# Fitting a nanobody to a greasy loop among charged neighbors

How can a binder cover exposed hydrophobic side chains while accommodating the charges and backbone groups beside them? That is the problem at this site on a secretion system C-terminal sorting domain-containing protein from unclassified Ignavibacteriota. The sequence shown may be just one domain.

Target: MVQNYPNPFNPSTIIKYQPPADGLVTLRIYDILGKEITTLVNGKQSSGVYEVVFDASQLASGIYVYRLDIISAADSKSVNYTSAKKMLLVK

Starting nanobody: QVQLVESGGGLVQAGDSLRLSCAASGRISNLKAMGWFRQAPGKERERVASILLFFDFADYADSVKGRFTISRDNAKRTLYLQMNTLKPEDTAVYYCAARDWENQEYWGQGTQVTVSS

Numbering runs sequentially along each chain, without an antibody scheme. All structures and binding outcomes here are predictions, with no measured affinities behind them.

The target presents a loop, D31 to E36, with hydrophobic I32 and L33 near its middle. Adjacent strands carry Y30, I63, V65, R67, A84, K85 and K86. The starting binder meets the loop mainly through its framework, CDR1 and CDR3, while CDR2 spans loop and strands. Each candidate puts swaps into the current lead, initially this starting design, and is compared with it. Swaps always name binder residues.

## 1. K32G/S50Q/F55Y

What happens when CDR1 loses a side chain and CDR2 gains polar bulk?

Result: The candidate is predicted to bind far more weakly, and no reliable pose emerges. In the lead, binder K32 and S50 hydrogen-bond to the backbone of target G34 and I32, respectively, while binder F55 lies across target V65 and A84 to K86. Glycine offers little to pack and glutamine may overreach, but their effects cannot be separated from tyrosine's.

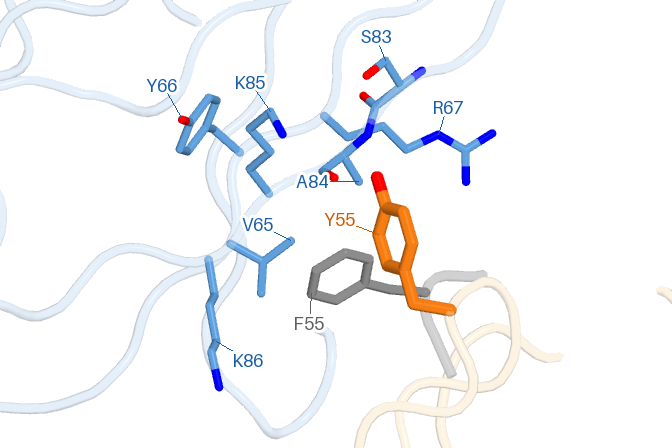
F55Y is overlaid on the earlier pose near target V65 and A84 to K86, with the old side chain gray, the new one orange and target residues blue. Only one of the repeated predictions is pictured each time, with dashes for its possible hydrogen bonds; the text follows the consensus of the predictions, so the two can differ.

## 2. S50F/F55K/D59M

How does CDR2 fare with its hydrophobic and charged groups redistributed?

Result: These swaps are expected to reduce affinity greatly and leave the placement uncertain. Phenylalanine cannot supply a hydroxyl for binder S50's backbone bond, and lysine at 55 would bring positive charge toward target K85 and K86. Methionine's effect at 59, beside target I32, is unclear.

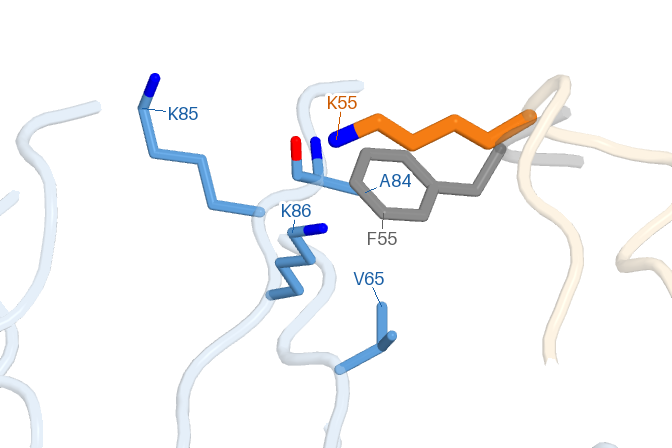
F55K is laid onto the earlier pose beside target V65, A84, K85 and K86.

## 3. L52N/F57E/W101E

What if hydrophobic residues in CDR2 and CDR3 turn polar?

Result: The combination is computed to be highly unfavorable, without a dependable pose. Binder L52 normally covers target I32 and V65, F57 covers target I63 and K86, and W101 covers target Y30 and R67. Glutamates might seem suited to lysine and arginine, but the lost nonpolar surface probably outweighs any attraction.

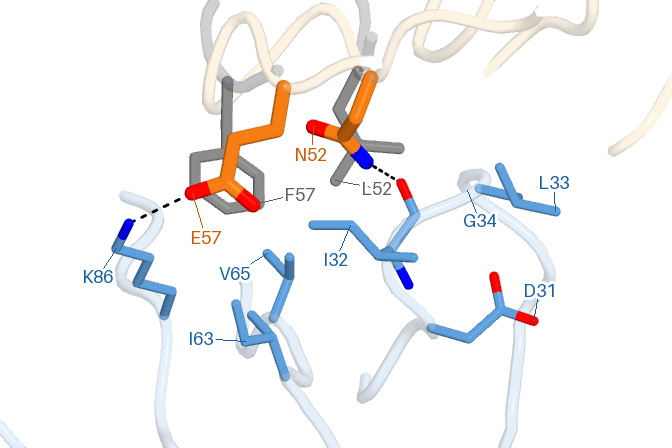
L52N and F57E are shown with target I32, I63, V65 and K86.

## 4. S50Q/F54L/F57D

Does CDR2 benefit from trading two rings for leucine and aspartate, with glutamine at 50?

Result: The candidate is far inferior by the score, and its docking is unresolved. Binder F54 ordinarily rests against target Y30, V65 and R67, a surface leucine may cover less well. Aspartate beside target I63 and a longer side chain at binder 50 are other possible costs.

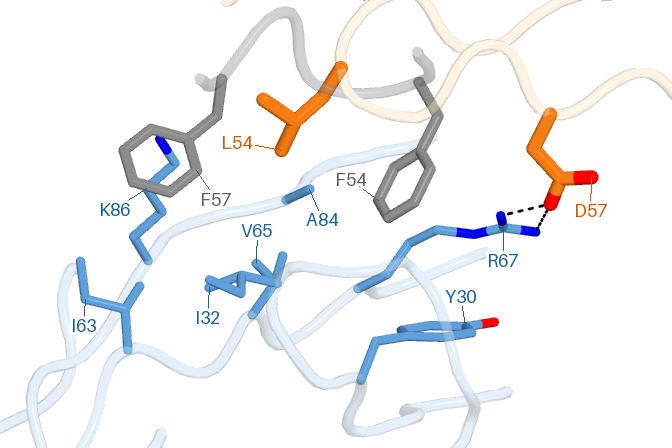
F54L and F57D appear with target Y30, I63, V65, R67 and K86.

## 5. N103E

What does a negative charge in CDR3 do?

Result: This swap is expected to enhance affinity, and the candidate becomes the current lead. Binder N103 only grazes target G34 and E36, whereas glutamate hydrogen-bonds to the E36 backbone. That bond plausibly outweighs both the nearby like charge of E36 and the lost contact between binder L52 and target I32.

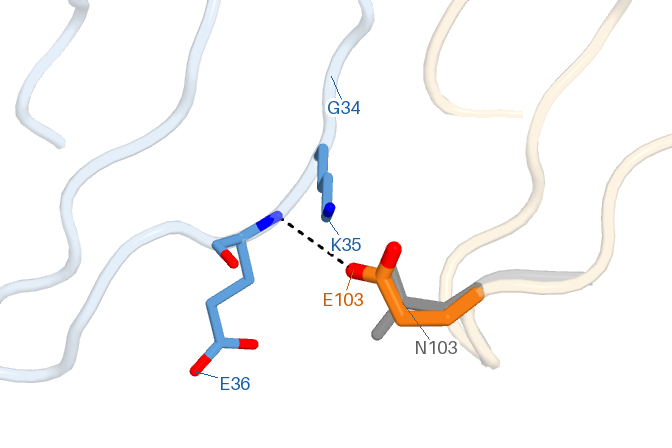
N103E is shown beside target G34, K35 and E36.

## 6. F57L

How does leucine compare with a ring at this CDR2 position?

Result: Much weaker binding is predicted, with no trustworthy pose. Binder F57 bridges target I63 and K86. Leucine is also hydrophobic but smaller and differently shaped, so it may fill that space poorly among these particular neighbors.

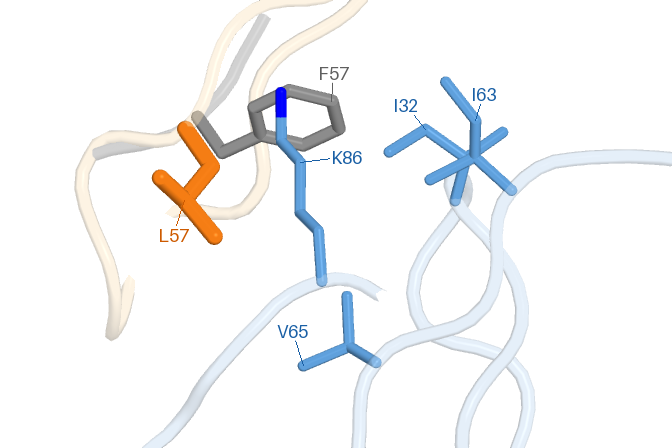
F57L is shown with target I32, I63, V65 and K86.

## 7. F55I/E102S/E103D

What follows from shrinking one CDR2 side chain and two in CDR3?

Result: The candidate is predicted to bind more tightly, so all three swaps carry forward. Binder I55 keeps target A84 and K85 but releases V65, and binder L52 regains target I32. Binder D103 preserves the bond to the target E36 backbone, still near a like charge. Position 102 has no lasting target contact before or after. CDR2 may settle more comfortably, though no swap can claim the gain alone.

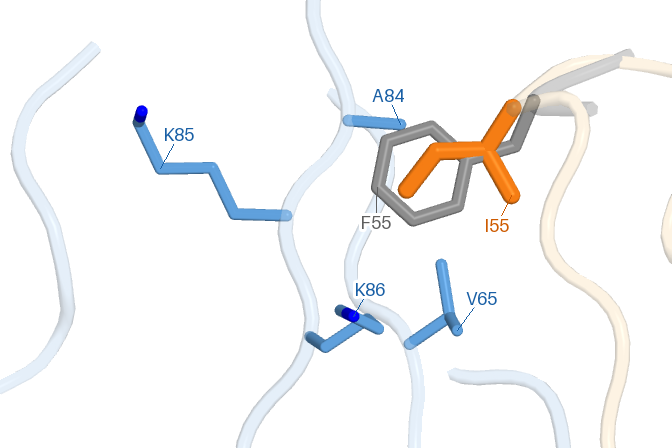
F55I appears beside target V65, A84, K85 and K86.

## 8. F54E/I55W/R99K

How do an acid and a large ring in CDR2 combine with lysine in CDR3?

Result: Together they are computed to be strongly unfavorable, and the complex is poorly defined. Glutamate removes binder F54's ring from target Y30, V65, R67 and A84, while tryptophan may crowd the neighboring space. Lysine retains binder R99's charge but may not reproduce its hydrogen bond to the target L33 backbone.

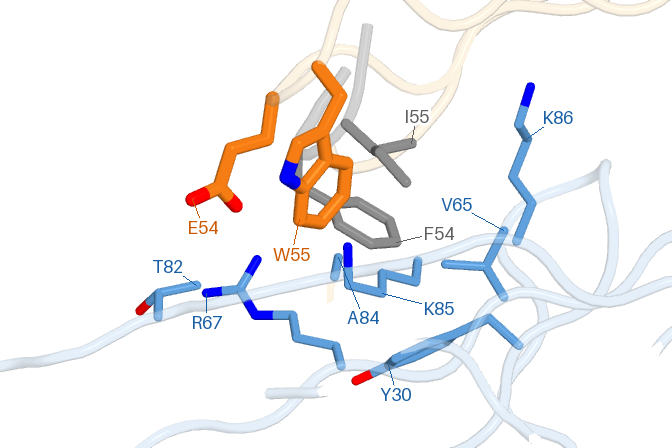
I55W and F54E are overlaid on the earlier pose near target Y30, V65, R67, A84 and K85.

## 9. F54L/F57Y/W101Y

What about fairly conservative swaps of three aromatics in CDR2 and CDR3?

Result: By the score, this candidate is greatly inferior, and it lacks a credible pose. Binder F54 and W101 both contact target Y30 and R67, so shrinking both may uncover that patch. Tyrosine at 57 also adds a hydroxyl to a residue that packs against target I63.

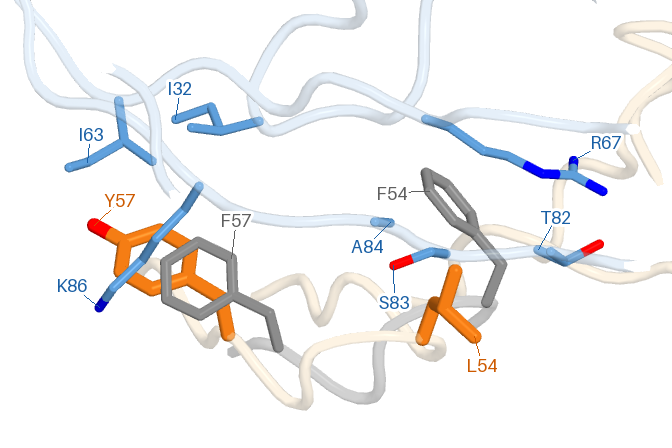
F54L and F57Y are drawn with target I63, R67, A84 and K86.

## 10. F54L/R99H/D103T

Where does leucine in CDR2 lead when CDR3 gives up two charges?

Result: A steep drop in affinity is expected, and no binding arrangement stands out. Binder R99 and D103 bond to the backbone of target L33 and E36, which the shorter histidine and uncharged threonine may fail to do. F54L appears in another failure, but again in company.

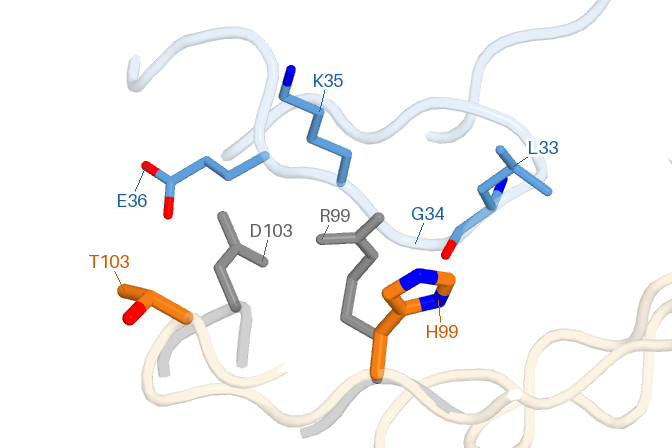
R99H and D103T are placed on the earlier pose along target L33 to E36.

## 11. L52V/F57V/R99L

How do small branched side chains in CDR2 work with a hydrophobic residue in CDR3?

Result: The candidate is predicted to bind more weakly, though it keeps a defined pose. Binder V52 holds target I32 but loses V65, and binder V57 holds target K86 but loses I63. Binder L99 still lies against target G34 and K35, without arginine's bond to the L33 backbone.

Elsewhere, binder I55 gains target V65, framework F37 loses target L33, and binder D103 is no longer close to the charge of target E36. A looser grip around target L33 may explain the decline.

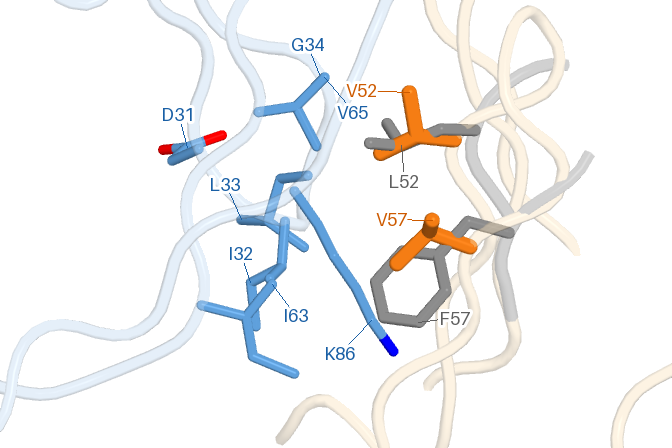
L52V and F57V are shown with target I32, I63, V65 and K86.

## 12. K32N/L52D/I55L

What comes of asparagine in CDR1 with aspartate and leucine in CDR2?

Result: These swaps are expected to reduce affinity sharply, leaving no convincing pose. Aspartate at binder 52 would bury a charge against target I32 and V65, which is usually costly. Asparagine may also miss binder K32's bond to target G34, and leucine reshapes the side chain facing target A84 and K85.

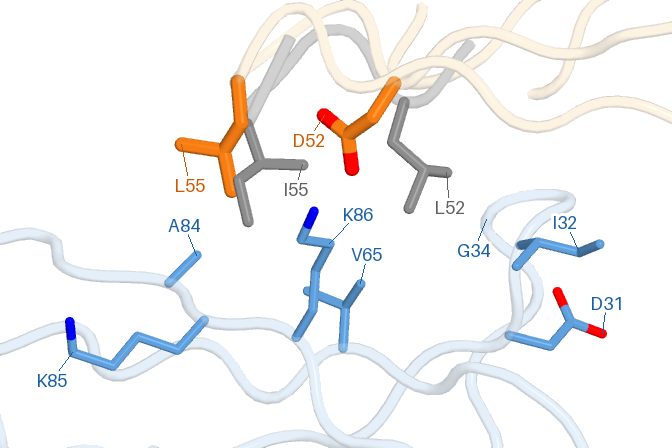
L52D and I55L are superimposed on the earlier pose near target I32, V65, A84 and K85.

## 13. A33G/F54M/R99N

What does a smaller side chain in each CDR bring?

Result: The computed effect is very unfavorable, and the binder's position is uncertain. Binder A33 only brushes target L33 and G34, but glycine could loosen CDR1. Methionine lacks binder F54's flat face, and asparagine may be too short to replace binder R99 along the target loop.

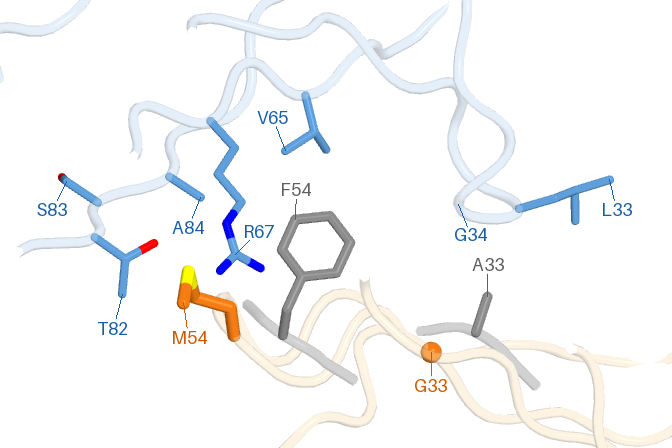
F54M and A33G appear with target L33, G34, V65, R67 and A84.

## 14. I28T/L52I/F57L

How does threonine in CDR1 pair with two aliphatic swaps in CDR2?

Result: The candidate is superior by the score and becomes the current lead with all three swaps. Binder I52 keeps target I32 and exchanges V65 for L33. Binder L57 keeps target K86 but loses I63, and position 28 makes no persistent target contact either way.

F57L alone is strongly unfavorable in candidate 6, so its effect evidently depends on context, which now includes I52 and I55. Closer packing on the target loop may help, but no candidate isolates that. The loss of target V65 and I63, shared with candidate 11, need not be harmful.

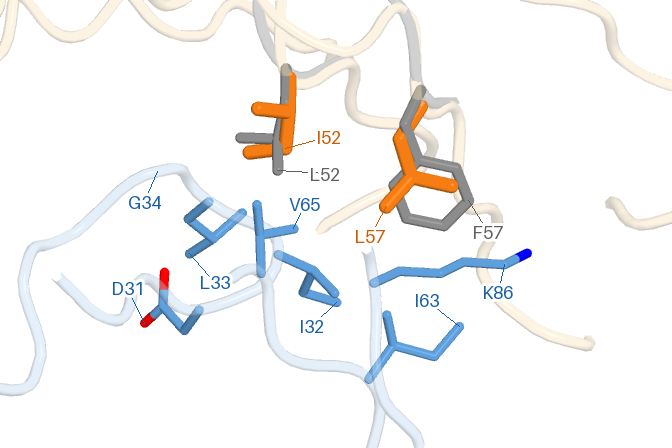
L52I and F57L are shown with target I32, L33, I63, V65 and K86.

## 15. I52K/D59T/D103L

What if CDR2 gains a lysine while it and CDR3 each shed an acid?

Result: Binding is predicted to be far weaker, with no settled pose. Lysine at binder 52 puts a charge against target I32 and L33, and leucine at 103 has no polar group for the target E36 backbone. Binder D59 only skims target I32 and I63, so contacts say little about its swap.

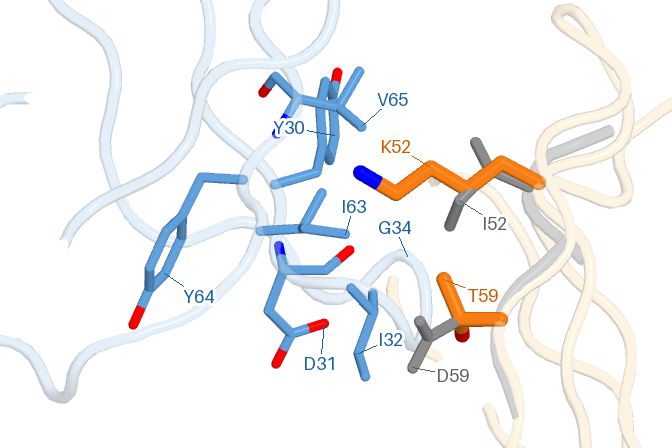
I52K and D59T are laid onto the earlier pose near target I32, I63 and V65.

## 16. I52P

How does proline behave in CDR2?

Result: This single swap is expected to reduce affinity drastically, and the pose becomes unreliable. Binder I52 nestles against target I32 and L33. Proline has less reach, lacks a backbone NH and restricts the chain, so it may disturb both that packing and the shape of CDR2.

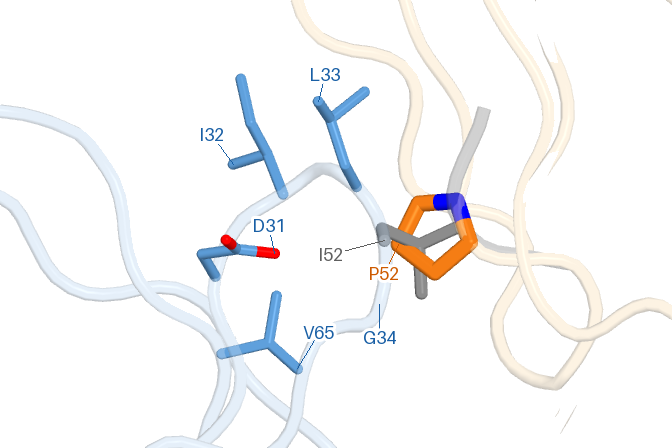
I52P is shown beside target D31 to G34 and V65.

## 17. L57W/R99Y/D103K

What do larger rings in CDR2 and CDR3 do alongside a charge reversal?

Result: The candidate is far inferior by the score and cannot be placed with confidence. Lysine at binder 103 might attract target E36, but the lead's hydrogen bond is to that residue's backbone, and lysine cannot accept one as aspartate can. Tyrosine may disrupt binder R99's backbone bond, and tryptophan may be too bulky beside target K86.

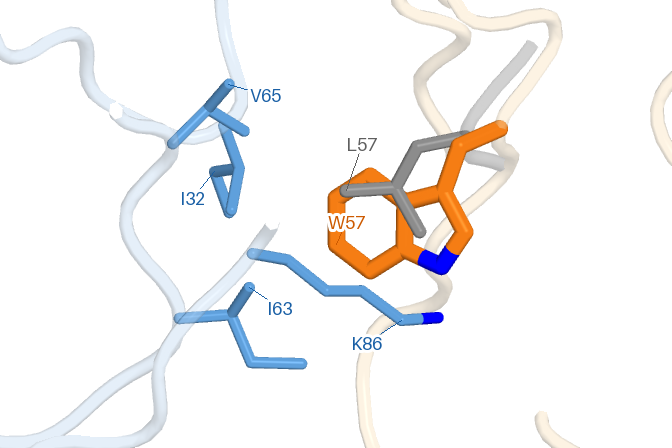
L57W is drawn with target I32, I63, V65 and K86.

## 18. F54Y/R99Y/D103Y

How do three tyrosines across CDR2 and CDR3 fare?

Result: They are computed to be severely unfavorable, with no clear docking. Binder 54 keeps its ring but adds a hydroxyl near target V65 and A84. At binder 99 and 103, bulky rings probably cannot match the geometry of the bonds to the target L33 and E36 backbone.

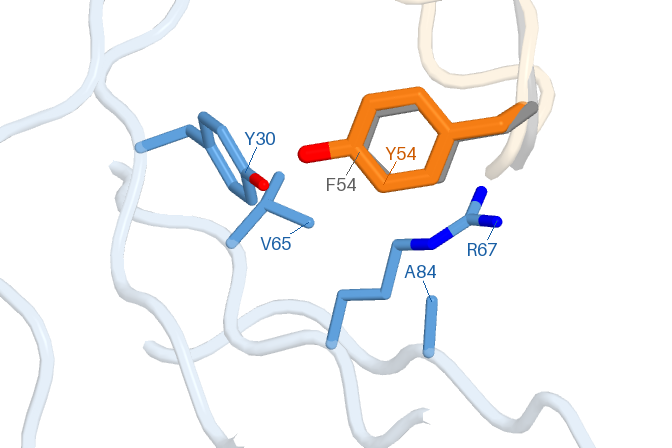
F54Y is overlaid on the earlier pose beside target Y30, V65, R67 and A84.

## What this target wants

The best design is candidate 14, carrying I28T/L52I/F55I/F57L/E102S/N103D. It has a confidently modelled interface and is predicted to bind far more tightly than the start.

Final nanobody: QVQLVESGGGLVQAGDSLRLSCAASGRTSNLKAMGWFRQAPGKERERVASIILFIDLADYADSVKGRFTISRDNAKRTLYLQMNTLKPEDTAVYYCAARDWSDQEYWGQGTQVTVSS

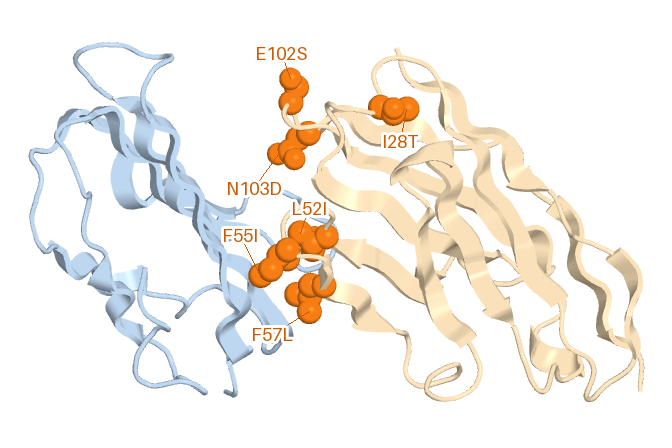
The whole final complex has the target pale blue, the binder pale orange and the side chains that differ from the start as orange spheres.

The predictions favor hydrogen bonds along the target loop's backbone: binder S50 to target I32, R99 to target L33, K32 to target G34, and an acid at 103 to target E36. The acid is favored despite the like charge nearby.

They also favor covering target I32 and L33 with binder I52, supported by framework F37 and R47. On the strands, binder F54 and W101 lie against target Y30 and R67, while aliphatic I55 meets target A84 and K85, and L57 meets target K86. Leucine at 57 succeeds only in combination. Binder F54, R99 and W101 are replaced only in losing groups of swaps, so keeping them is prudent, though their individual worth is unknown.

The predictions argue against proline at binder 52 and, less directly, against charges at 52, 54, 55 or 57 and swaps that give up backbone bonds. This target's lysines and arginine appear to serve mainly as packing surfaces, and no candidate that offers them an acid in place of an aromatic ring improves on its lead.